The target was a bacterial ABM domain-containing protein: MTGNVHWMLEVAVKDGQLDAFRALMEEMVAATRDNEPDALNYEWAISGDGATCHIYERYRDSAAVMTHIAWFGANAAKRFLAIAEPKRLTVYGSPDEAATKALDRMGAVYMKPLGGFAR

The starting binder was this nanobody, numbered sequentially along the chain: QVQLVESGGGLVQAGGSLRLSCAASGFDSDIYATAWFRRAPGKEREFVAYIGPGGGDTEYTDSVKGRFTISRDHAKNTVSLQMNSLRPEDTAVYYCAKITIFYGFFLDYWGQGTRVTVSA

Computed backbone of the complex, before any changes:
């Protein structure tokens, strides 16, 4: 049984693009909720001034990661990057070789498990 | 506003040293690598040195290996290029760039450049 892979993606919302950003977020959330049962958390949080968004994503395993990455690349990436700028990607858990390669290309920093629990 | 500013260029005799610095303002991101490029008179811009987003992954073009060292100052959020044993063929405008590939898309920011002249 593979452990969860999860991350925080921090992005800046480009000037004047908050309405477009919110609309794209709603589309991506709906698609992920409807089509990816192994995406366990997909939670977008916006700063008070609307300039910064933190996106927390938790996947059952590395296969679920690869499914989402492929969908995003094919369906949303171009439009997302037109209205937001990625700033930081911090990955938790132990992604497999393929998932690590994909996350490395996005500049991921990895935090090894130290301890704790999840219910 | 993201702004990259190079500094440390100047005139130096062959065999000498210079230290270039790249300072980023308005830039709060950990997914970009930093690279130095240079453009010699009458030539195309060429890659010089690279340091990865985490600071441990470095690469150099062959002609500068052993002479140039790229490094990151964690506290100041700056990247430096130490250039030793300079030669006349190192004469160029040196550009700092922040570069990443995100989901197959190339993203970059560039500075305006700093001039390095190496006299014989």
């Amino acid at each position: 049984m593979t452990g969860n892979v999860h991350w925080m993606l921090e992005v800046a919302v480009k000037d004047g693009q908050l309405d477009a950003f919110r609309a794209l977020m709603e589309e991506m959330v709906a698609a992920t909720r409807d089509n990816e049962p192994d995406a366990l958390n997909y939670e977008w949080a916006i700063s008070g001034d609307g300039a910064t968004c933190h996106i927390y994503e938790r996947y059952r395993d590395s296969a679920a990661v690869m499914t989402h990455i492929a969908w995003f690349g094919a369906n949303a990436a171009k439009r997302f990057l037109a209205i937001a700028e990625p700033k930081r990607l911090t990955v938790y858990g132990s992604p497999d070789e393929a998932a690590t390669k994909a996350l490395d290309r996005m500049g991921a920093v990895y935090m090894k498990p130290l301890g704790g629990f999840a219910r | 506003q993201v702004q990259l500013v190079e500094s440390g260029g100047g005139l130096v005799q062959a065999g000498g040293s210079l230290r270039l610095s790249c300072a980023a303002s308005g830039f709060d991101s950990d997914i970009y690598a930093t690279a130095w490029f240079r453009r010699a008179p009458g030539k195309e811009r060429e890659f010089v040195a690279y340091i990865g987003p985490g600071g441990g992954d470095t690469e150099y073009t062959d002609s500068v290996k052993g002479r140039f060292t790229i490094s990151r100052d964690h506290a100041k959020n700056t990247v430096s290029l130490q250039m030793n044993s300079l030669r006349p063929e190192d004469t160029a405008v040196y550009y700092c760039a922040k570069i990443t590939i995100f989901y197959g898309f190339f993203l970059d920011y560039w500075g305006q450049g700093t001039r390095v002249t190496v006299s014989a």

All structures and outcomes below are computed predictions, and real binding may differ.

## Mutant 1: Y103N

Tyr103, in the binder's CDR3, lay against the target's helical residues Ile69, Phe72, Gly73 and Met106. With Y103N, predicted affinity decreased sharply, and the binder could not be placed reliably. Asparagine was probably too small and polar to cover this largely hydrophobic patch.

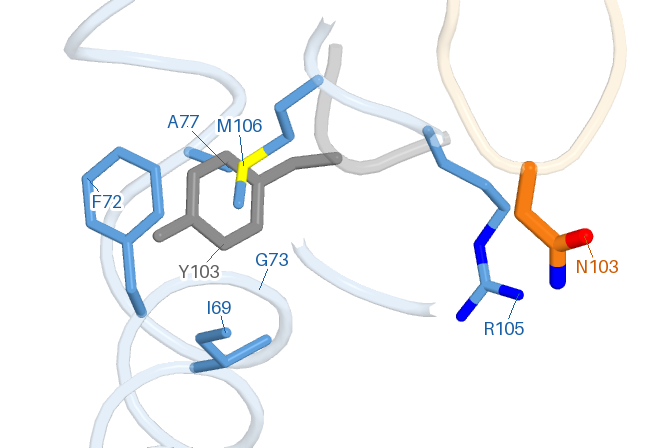
Y103N on the earlier pose (old side chain gray, new orange), with target residues including Ile69, Phe72 and Met106 in blue. Here and below, any dashes link polar atoms that lie close in one sampled model; some don't hold up in repeat predictions, and the text doesn't count them.

## Mutant 2: F105V

F105V shrank a CDR3 side chain that touched the target's Ala77, Lys78 and Leu81. The mutant was superior by the score and became the running best. Val105 kept all three partners, while in CDR1 Ser29 gained a hydrogen bond to the backbone of target Pro86 and Ile31 lost contact with target Gly107. The smaller hydrophobe may have let the binder settle differently.

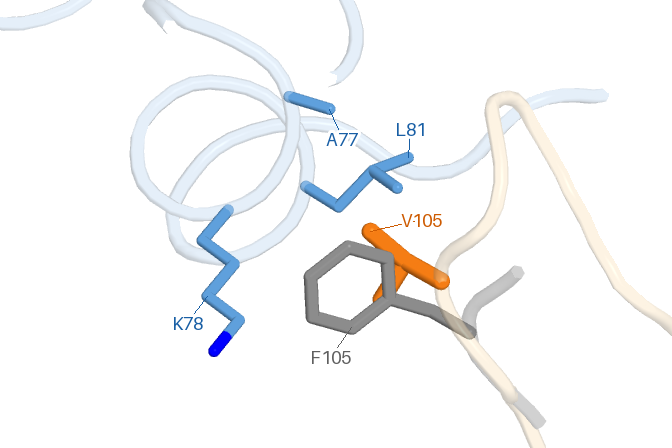
F105V beside target Ala77, Lys78 and Leu81.

## Mutant 3: Y109N

The binder's Tyr109, at the end of CDR3, rested on target Glu85 and hydrogen-bonded to it. Y109N was predicted to be strongly deleterious, leaving no dependable model of the complex. Asparagine can also donate a hydrogen bond, but it likely lacked the reach and packing surface of tyrosine.

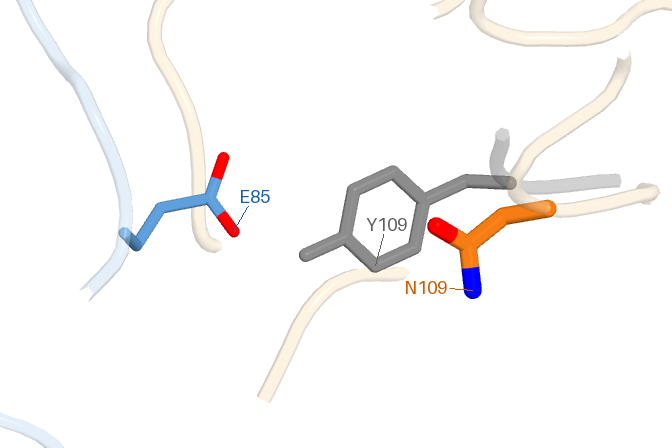
Y109N on the earlier pose, with target Glu85.

## Mutant 4: D30S

D30S removed a negative charge from CDR1, where Asp30 made a salt bridge with target Arg88, packed against it, and shared a backbone hydrogen bond with target Lys87. Predicted affinity fell far below that of the running best, and the binding mode became uncertain. Serine can make the same backbone bond, so the missing carboxylate was the likelier cause.

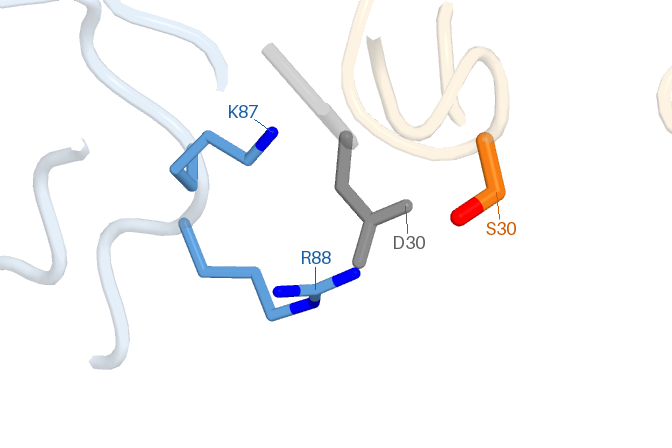
D30S on the earlier pose, with target Lys87 and Arg88.

## Mutant 5: S29Y

Ser29 in CDR1 hydrogen-bonded to the target backbone at Pro86 and Lys87, and also leaned on Lys87. By the score, S29Y was far inferior to the running best. No trustworthy pose emerged. Serine holds its hydroxyl close to the main chain, and a tyrosine ring probably prevented such a close approach to the target strand.

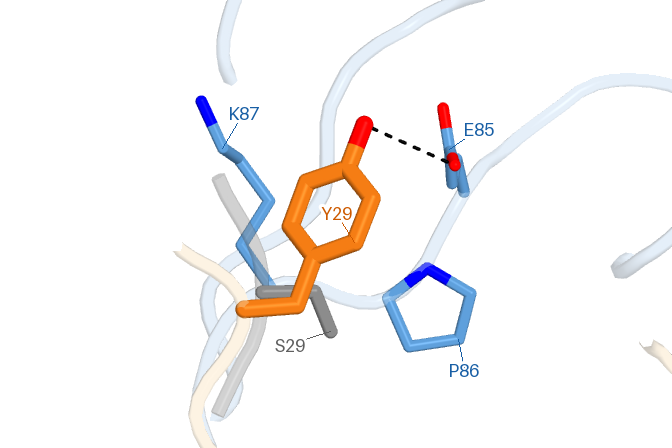
S29Y near target Glu85, Pro86 and Lys87.

## Mutant 6: Y103Q

Y103Q put a glutamine where the binder's Tyr103 now contacted target Ile69, Phe72 and Met106. Predicted affinity decreased greatly, with no reliable placement. One more methylene than asparagine was no remedy, which suggested that the patch needed a broad aromatic or nonpolar face.

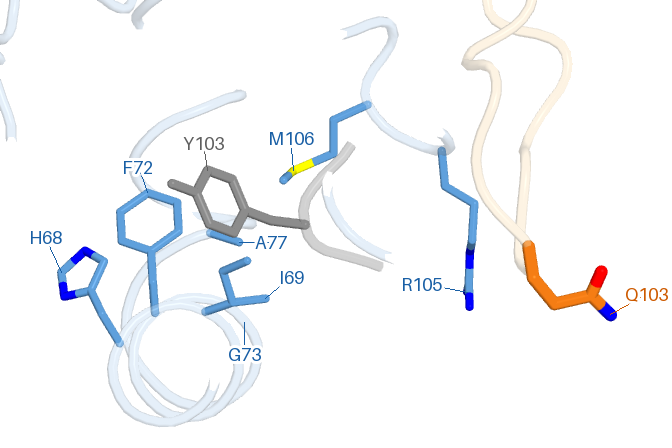
Y103Q on the earlier pose, among target residues including Ile69, Phe72 and Met106.

## Mutant 7: S29L

S29L exchanged the binder's serine beside target Pro86 and Lys87 for a branched hydrophobe. The substitution was predicted to be highly deleterious, and the complex was poorly defined. Like tyrosine, leucine added bulk and took away the short hydroxyl, so either crowding or lost hydrogen bonding could explain both results.

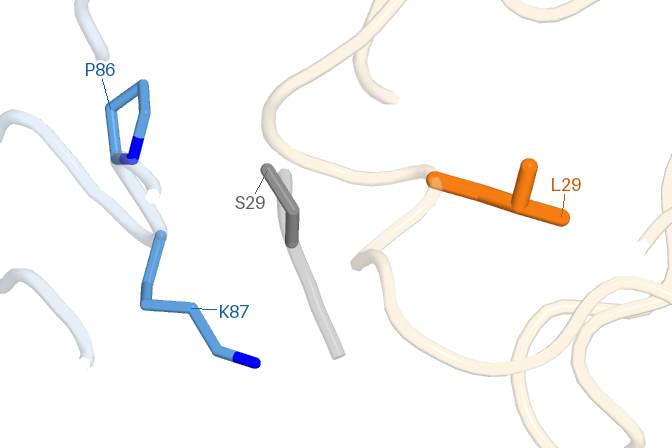
S29L on the earlier pose, with target Pro86 and Lys87.

## Mutant 8: S29W+Y32H

S29W+Y32H altered two CDR1 residues: Ser29, bonded to the target backbone, and Tyr32, which lay on target Glu85 and hydrogen-bonded to it. The pair was much inferior by the score and gave no credible pose. Tryptophan fitted the pattern of large residues faring badly at position 29, but its effect could not be separated from that of His32.

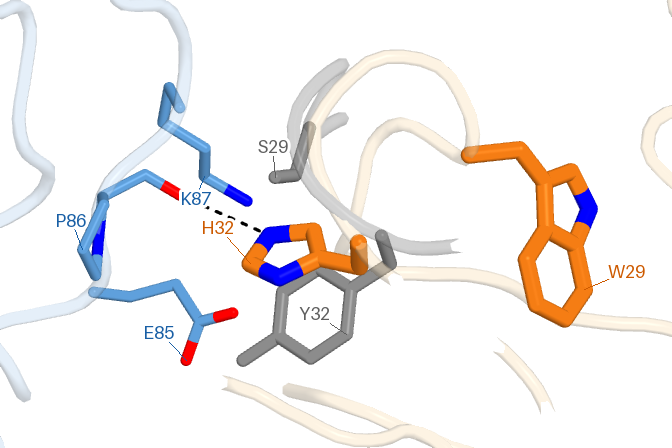
S29W+Y32H along target Glu85, Pro86 and Lys87.

## Mutant 9: L107W

In the running best, Leu107 of CDR3 sat against target Leu81 and Pro86. L107W brought a large decrease in predicted affinity, and the binder's position was left unresolved. Both side chains are hydrophobic, so the size and rigid shape of the indole were the probable difficulty.

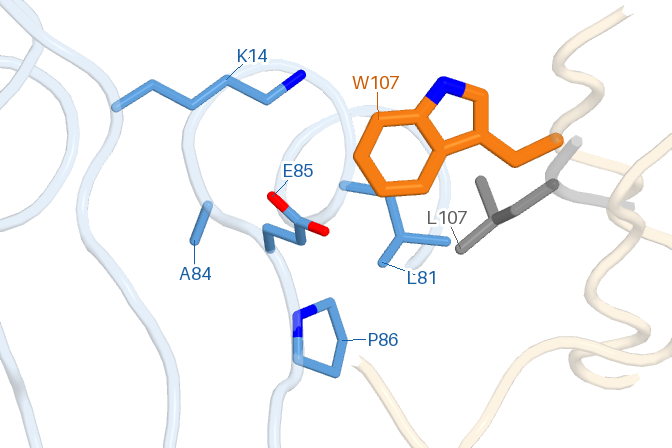
L107W with target residues including Leu81, Glu85 and Pro86.

## Mutant 10: V105W+Y109K

V105W+Y109K replaced the CDR3 valine touching target Ala77, Lys78 and Leu81, together with the tyrosine bonded to target Glu85. The combination was predicted to be severely deleterious. It produced no dependable complex, although lysine could in principle pair with glutamate. Excess bulk at 105, loss of the ring at 109, or both may have been responsible.

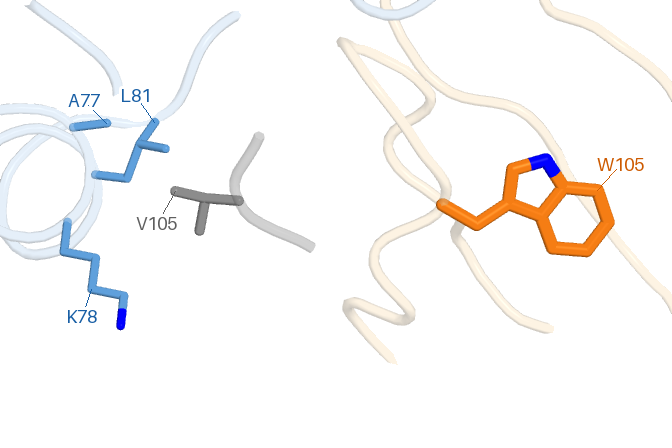
V105W on the earlier pose, with target Ala77, Lys78 and Leu81.

## Mutant 11: D30Y+F102L

D30Y+F102L changed the binder's Asp30, partner of target Lys87 and Arg88, and its CDR3 Phe102, which contacted target Leu9, Leu81, Pro86 and Met106. Predicted affinity dropped steeply, and no pose could be trusted. Given D30S, losing the salt bridge might have sufficed, so the effect of leucine at 102 remained unknown.

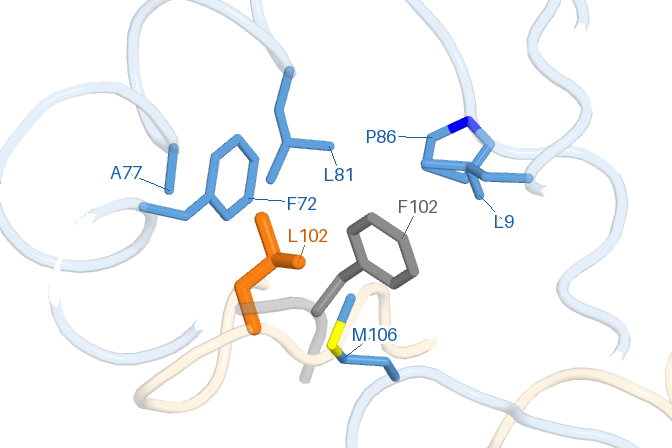
F102L among target residues including Leu9, Leu81, Pro86 and Met106.

## Mutant 12: G52R+F106L

Neither Gly52 in CDR2 nor Phe106 in CDR3 had a consistent contact with the target. G52R+F106L proved superior by the score and was carried forward as the running best.

Arg52 only grazed target Asp104, and Leu106 made no stable contact. In CDR1, Asp28 switched its salt bridge from target Arg88 to Lys87, Ser29 lost its bond to the Lys87 backbone, and Asp30 stopped packing against Arg88. These shifts did not clearly explain the gain, and neither substitution could be credited alone.

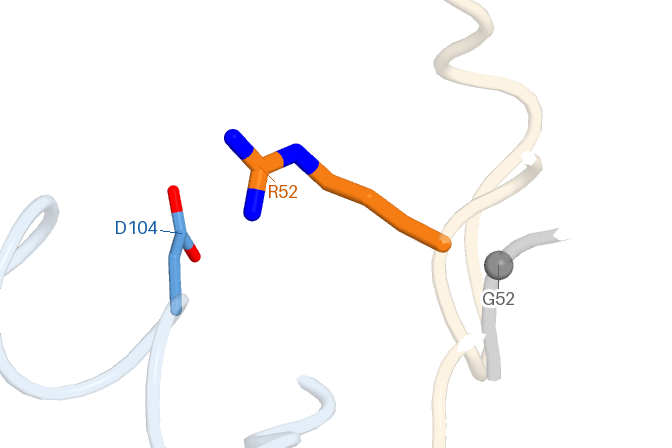
G52R near target Asp104.

## Mutant 13: R52I+G54H

R52I+G54H involved two CDR2 residues at the fringe of the interface, with Arg52 brushing target Asp104 and Gly54 just reaching target Val109. Predicted affinity increased, making this the running best.

Ile52 packed against Asp104, while His54 lay on target Gly107 and Val109 and hydrogen-bonded to the Gly107 backbone. The binder's Tyr109 also regained a hydrogen bond to target Glu85. Histidine plausibly helped by supplying a flat face and a polar nitrogen where glycine had no side chain, though this mutant alone could not apportion the gain.

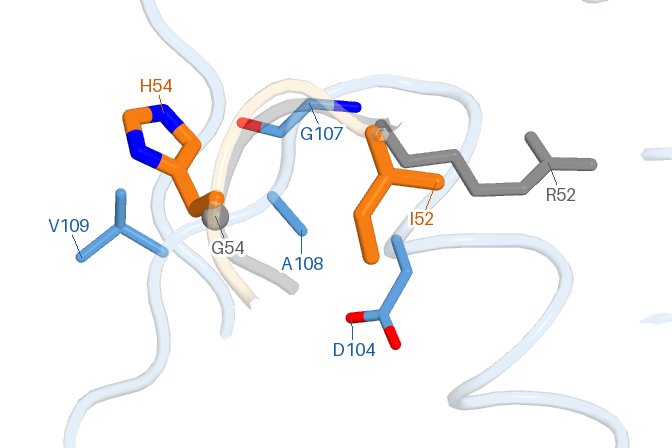
R52I+G54H with target Asp104, Gly107, Ala108 and Val109, the old binder overlaid on the new pose.

## Mutant 14: I31L+I52T

I31L+I52T replaced two binder isoleucines: Ile31, against target Pro86 and Arg88, and Ile52, against target Asp104. The mutant was far inferior by the score and had no well-defined pose. Position 52 had already accommodated glycine and arginine, which cast suspicion on the altered branching at 31, but I31L was never tested alone.

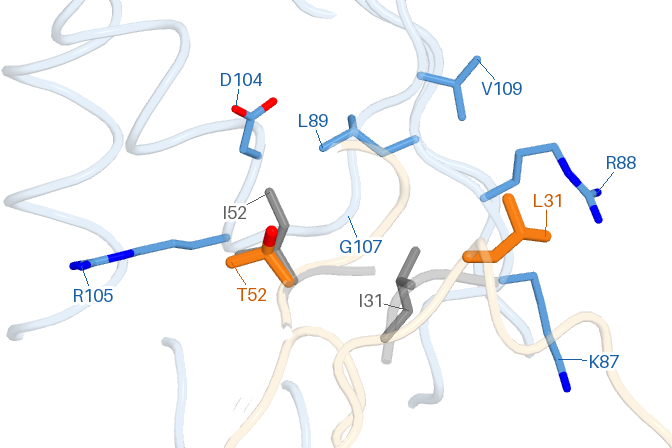
I31L+I52T on the earlier pose, with target residues including Lys87, Arg88 and Asp104.

## Mutant 15: I52R

I52R restored arginine where the binder's Ile52 met target Asp104, leaving His54 in place. It was predicted to be about neutral, and the running best kept isoleucine. Arg52 again made only marginal contact with Asp104 despite their opposite charges. Since this mutant differed from mutant 12 only by G54H, it pointed to His54 as the main source of the gain in mutant 13.

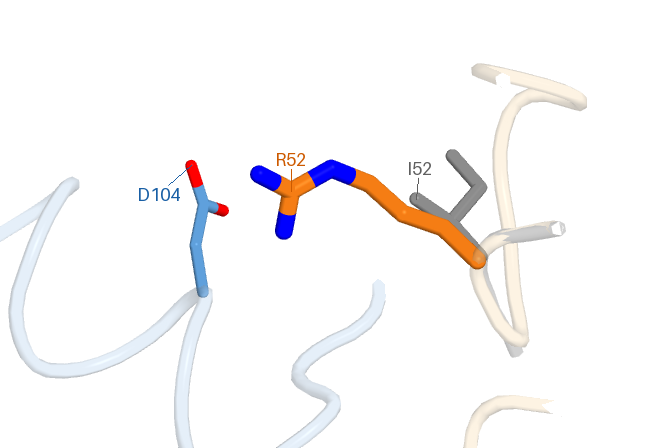
I52R beside target Asp104, the old binder overlaid on the new pose.

## Mutant 16: Y32M

Y32M put a flexible thioether in place of the CDR1 tyrosine that packed against and hydrogen-bonded to target Glu85. Predicted affinity decreased. The complex could still be modelled, but Met32 had no persistent contact with the target, probably because it offered the glutamate neither a hydroxyl nor a flat ring.

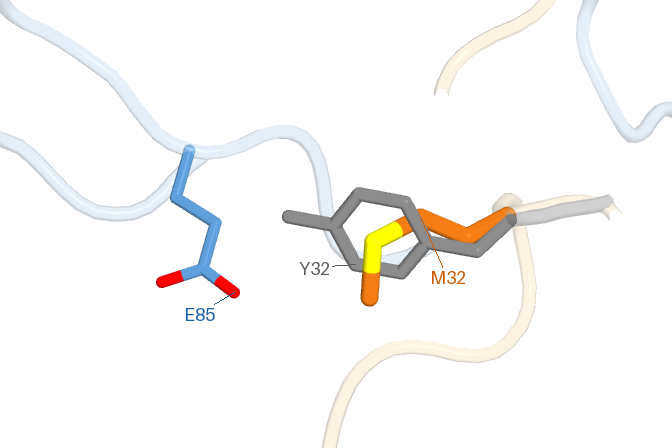
Y32M next to target Glu85.

## Mutant 17: Y32H

Y32H, this time alone, set a smaller polar ring where the binder's Tyr32 engaged target Glu85. The substitution was predicted to be strongly deleterious, and the binder could not be positioned with confidence. Histidine may have been too short to replace the tyrosine's bond, though the contacts did not explain why it fared worse than methionine.

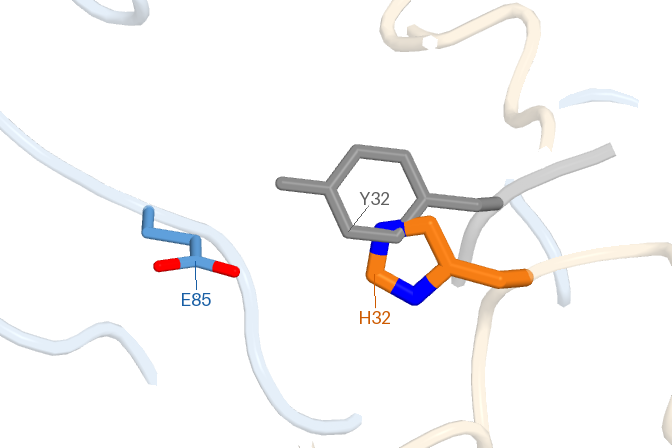
Y32H next to target Glu85.

## What the predictions favored

The overall best was mutant 13, carrying G52I+G54H+F105V+F106L relative to the start: QVQLVESGGGLVQAGGSLRLSCAASGFDSDIYATAWFRRAPGKEREFVAYIIPHGGDTEYTDSVKGRFTISRDHAKNTVSLQMNSLRPEDTAVYYCAKITIFYGVLLDYWGQGTRVTVSA

It was far superior to the starting design by the score, and its interface was predicted with moderate confidence.

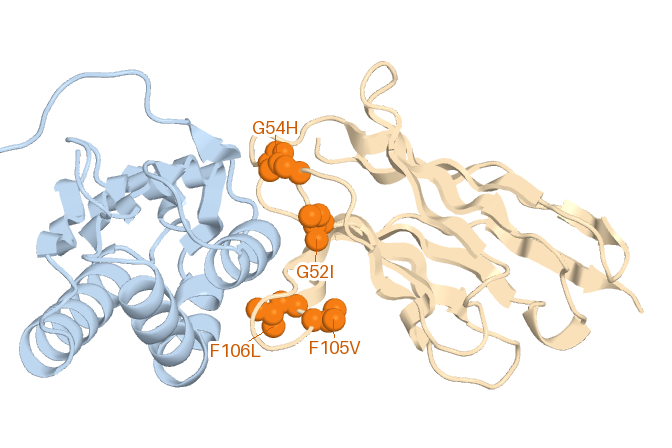
The final complex, with the target pale blue, the binder pale orange and side chains that differ from the start as orange spheres.

Along the target strand from Glu85 to Arg88, the predictions favored closely matched polar partners. These were a small serine at binder position 29 for the backbone, aspartate at 30 for Arg88, and tyrosines at 32 and 109 for Glu85. The binder's Asp28 added a salt bridge but was never varied, and the case for keeping Ile31 rested on a double mutant.

Against the target's helices, they favored aromatic and hydrophobic CDR3 residues of suitable size: tyrosine over an amide at 103, valine over phenylalanine at 105, and leucine over tryptophan at 107. The exact packing was less certain because it shifted along the series. In the final model, the binder's Phe102 covered target Ile69, Phe72, Gly73, Ala77 and Met106, Tyr103 touched only Gly73, and Thr100 and Leu106 had taken over target Leu81 from Val105 and Leu107.

In CDR2, histidine at 54 was favored beside target Gly107 and Val109, while position 52 accepted isoleucine or arginine about equally. The predictions argued against adding bulk at binder positions 29 or 107, removing the charge at 30, or giving up the tyrosines at 32, 103 and 109.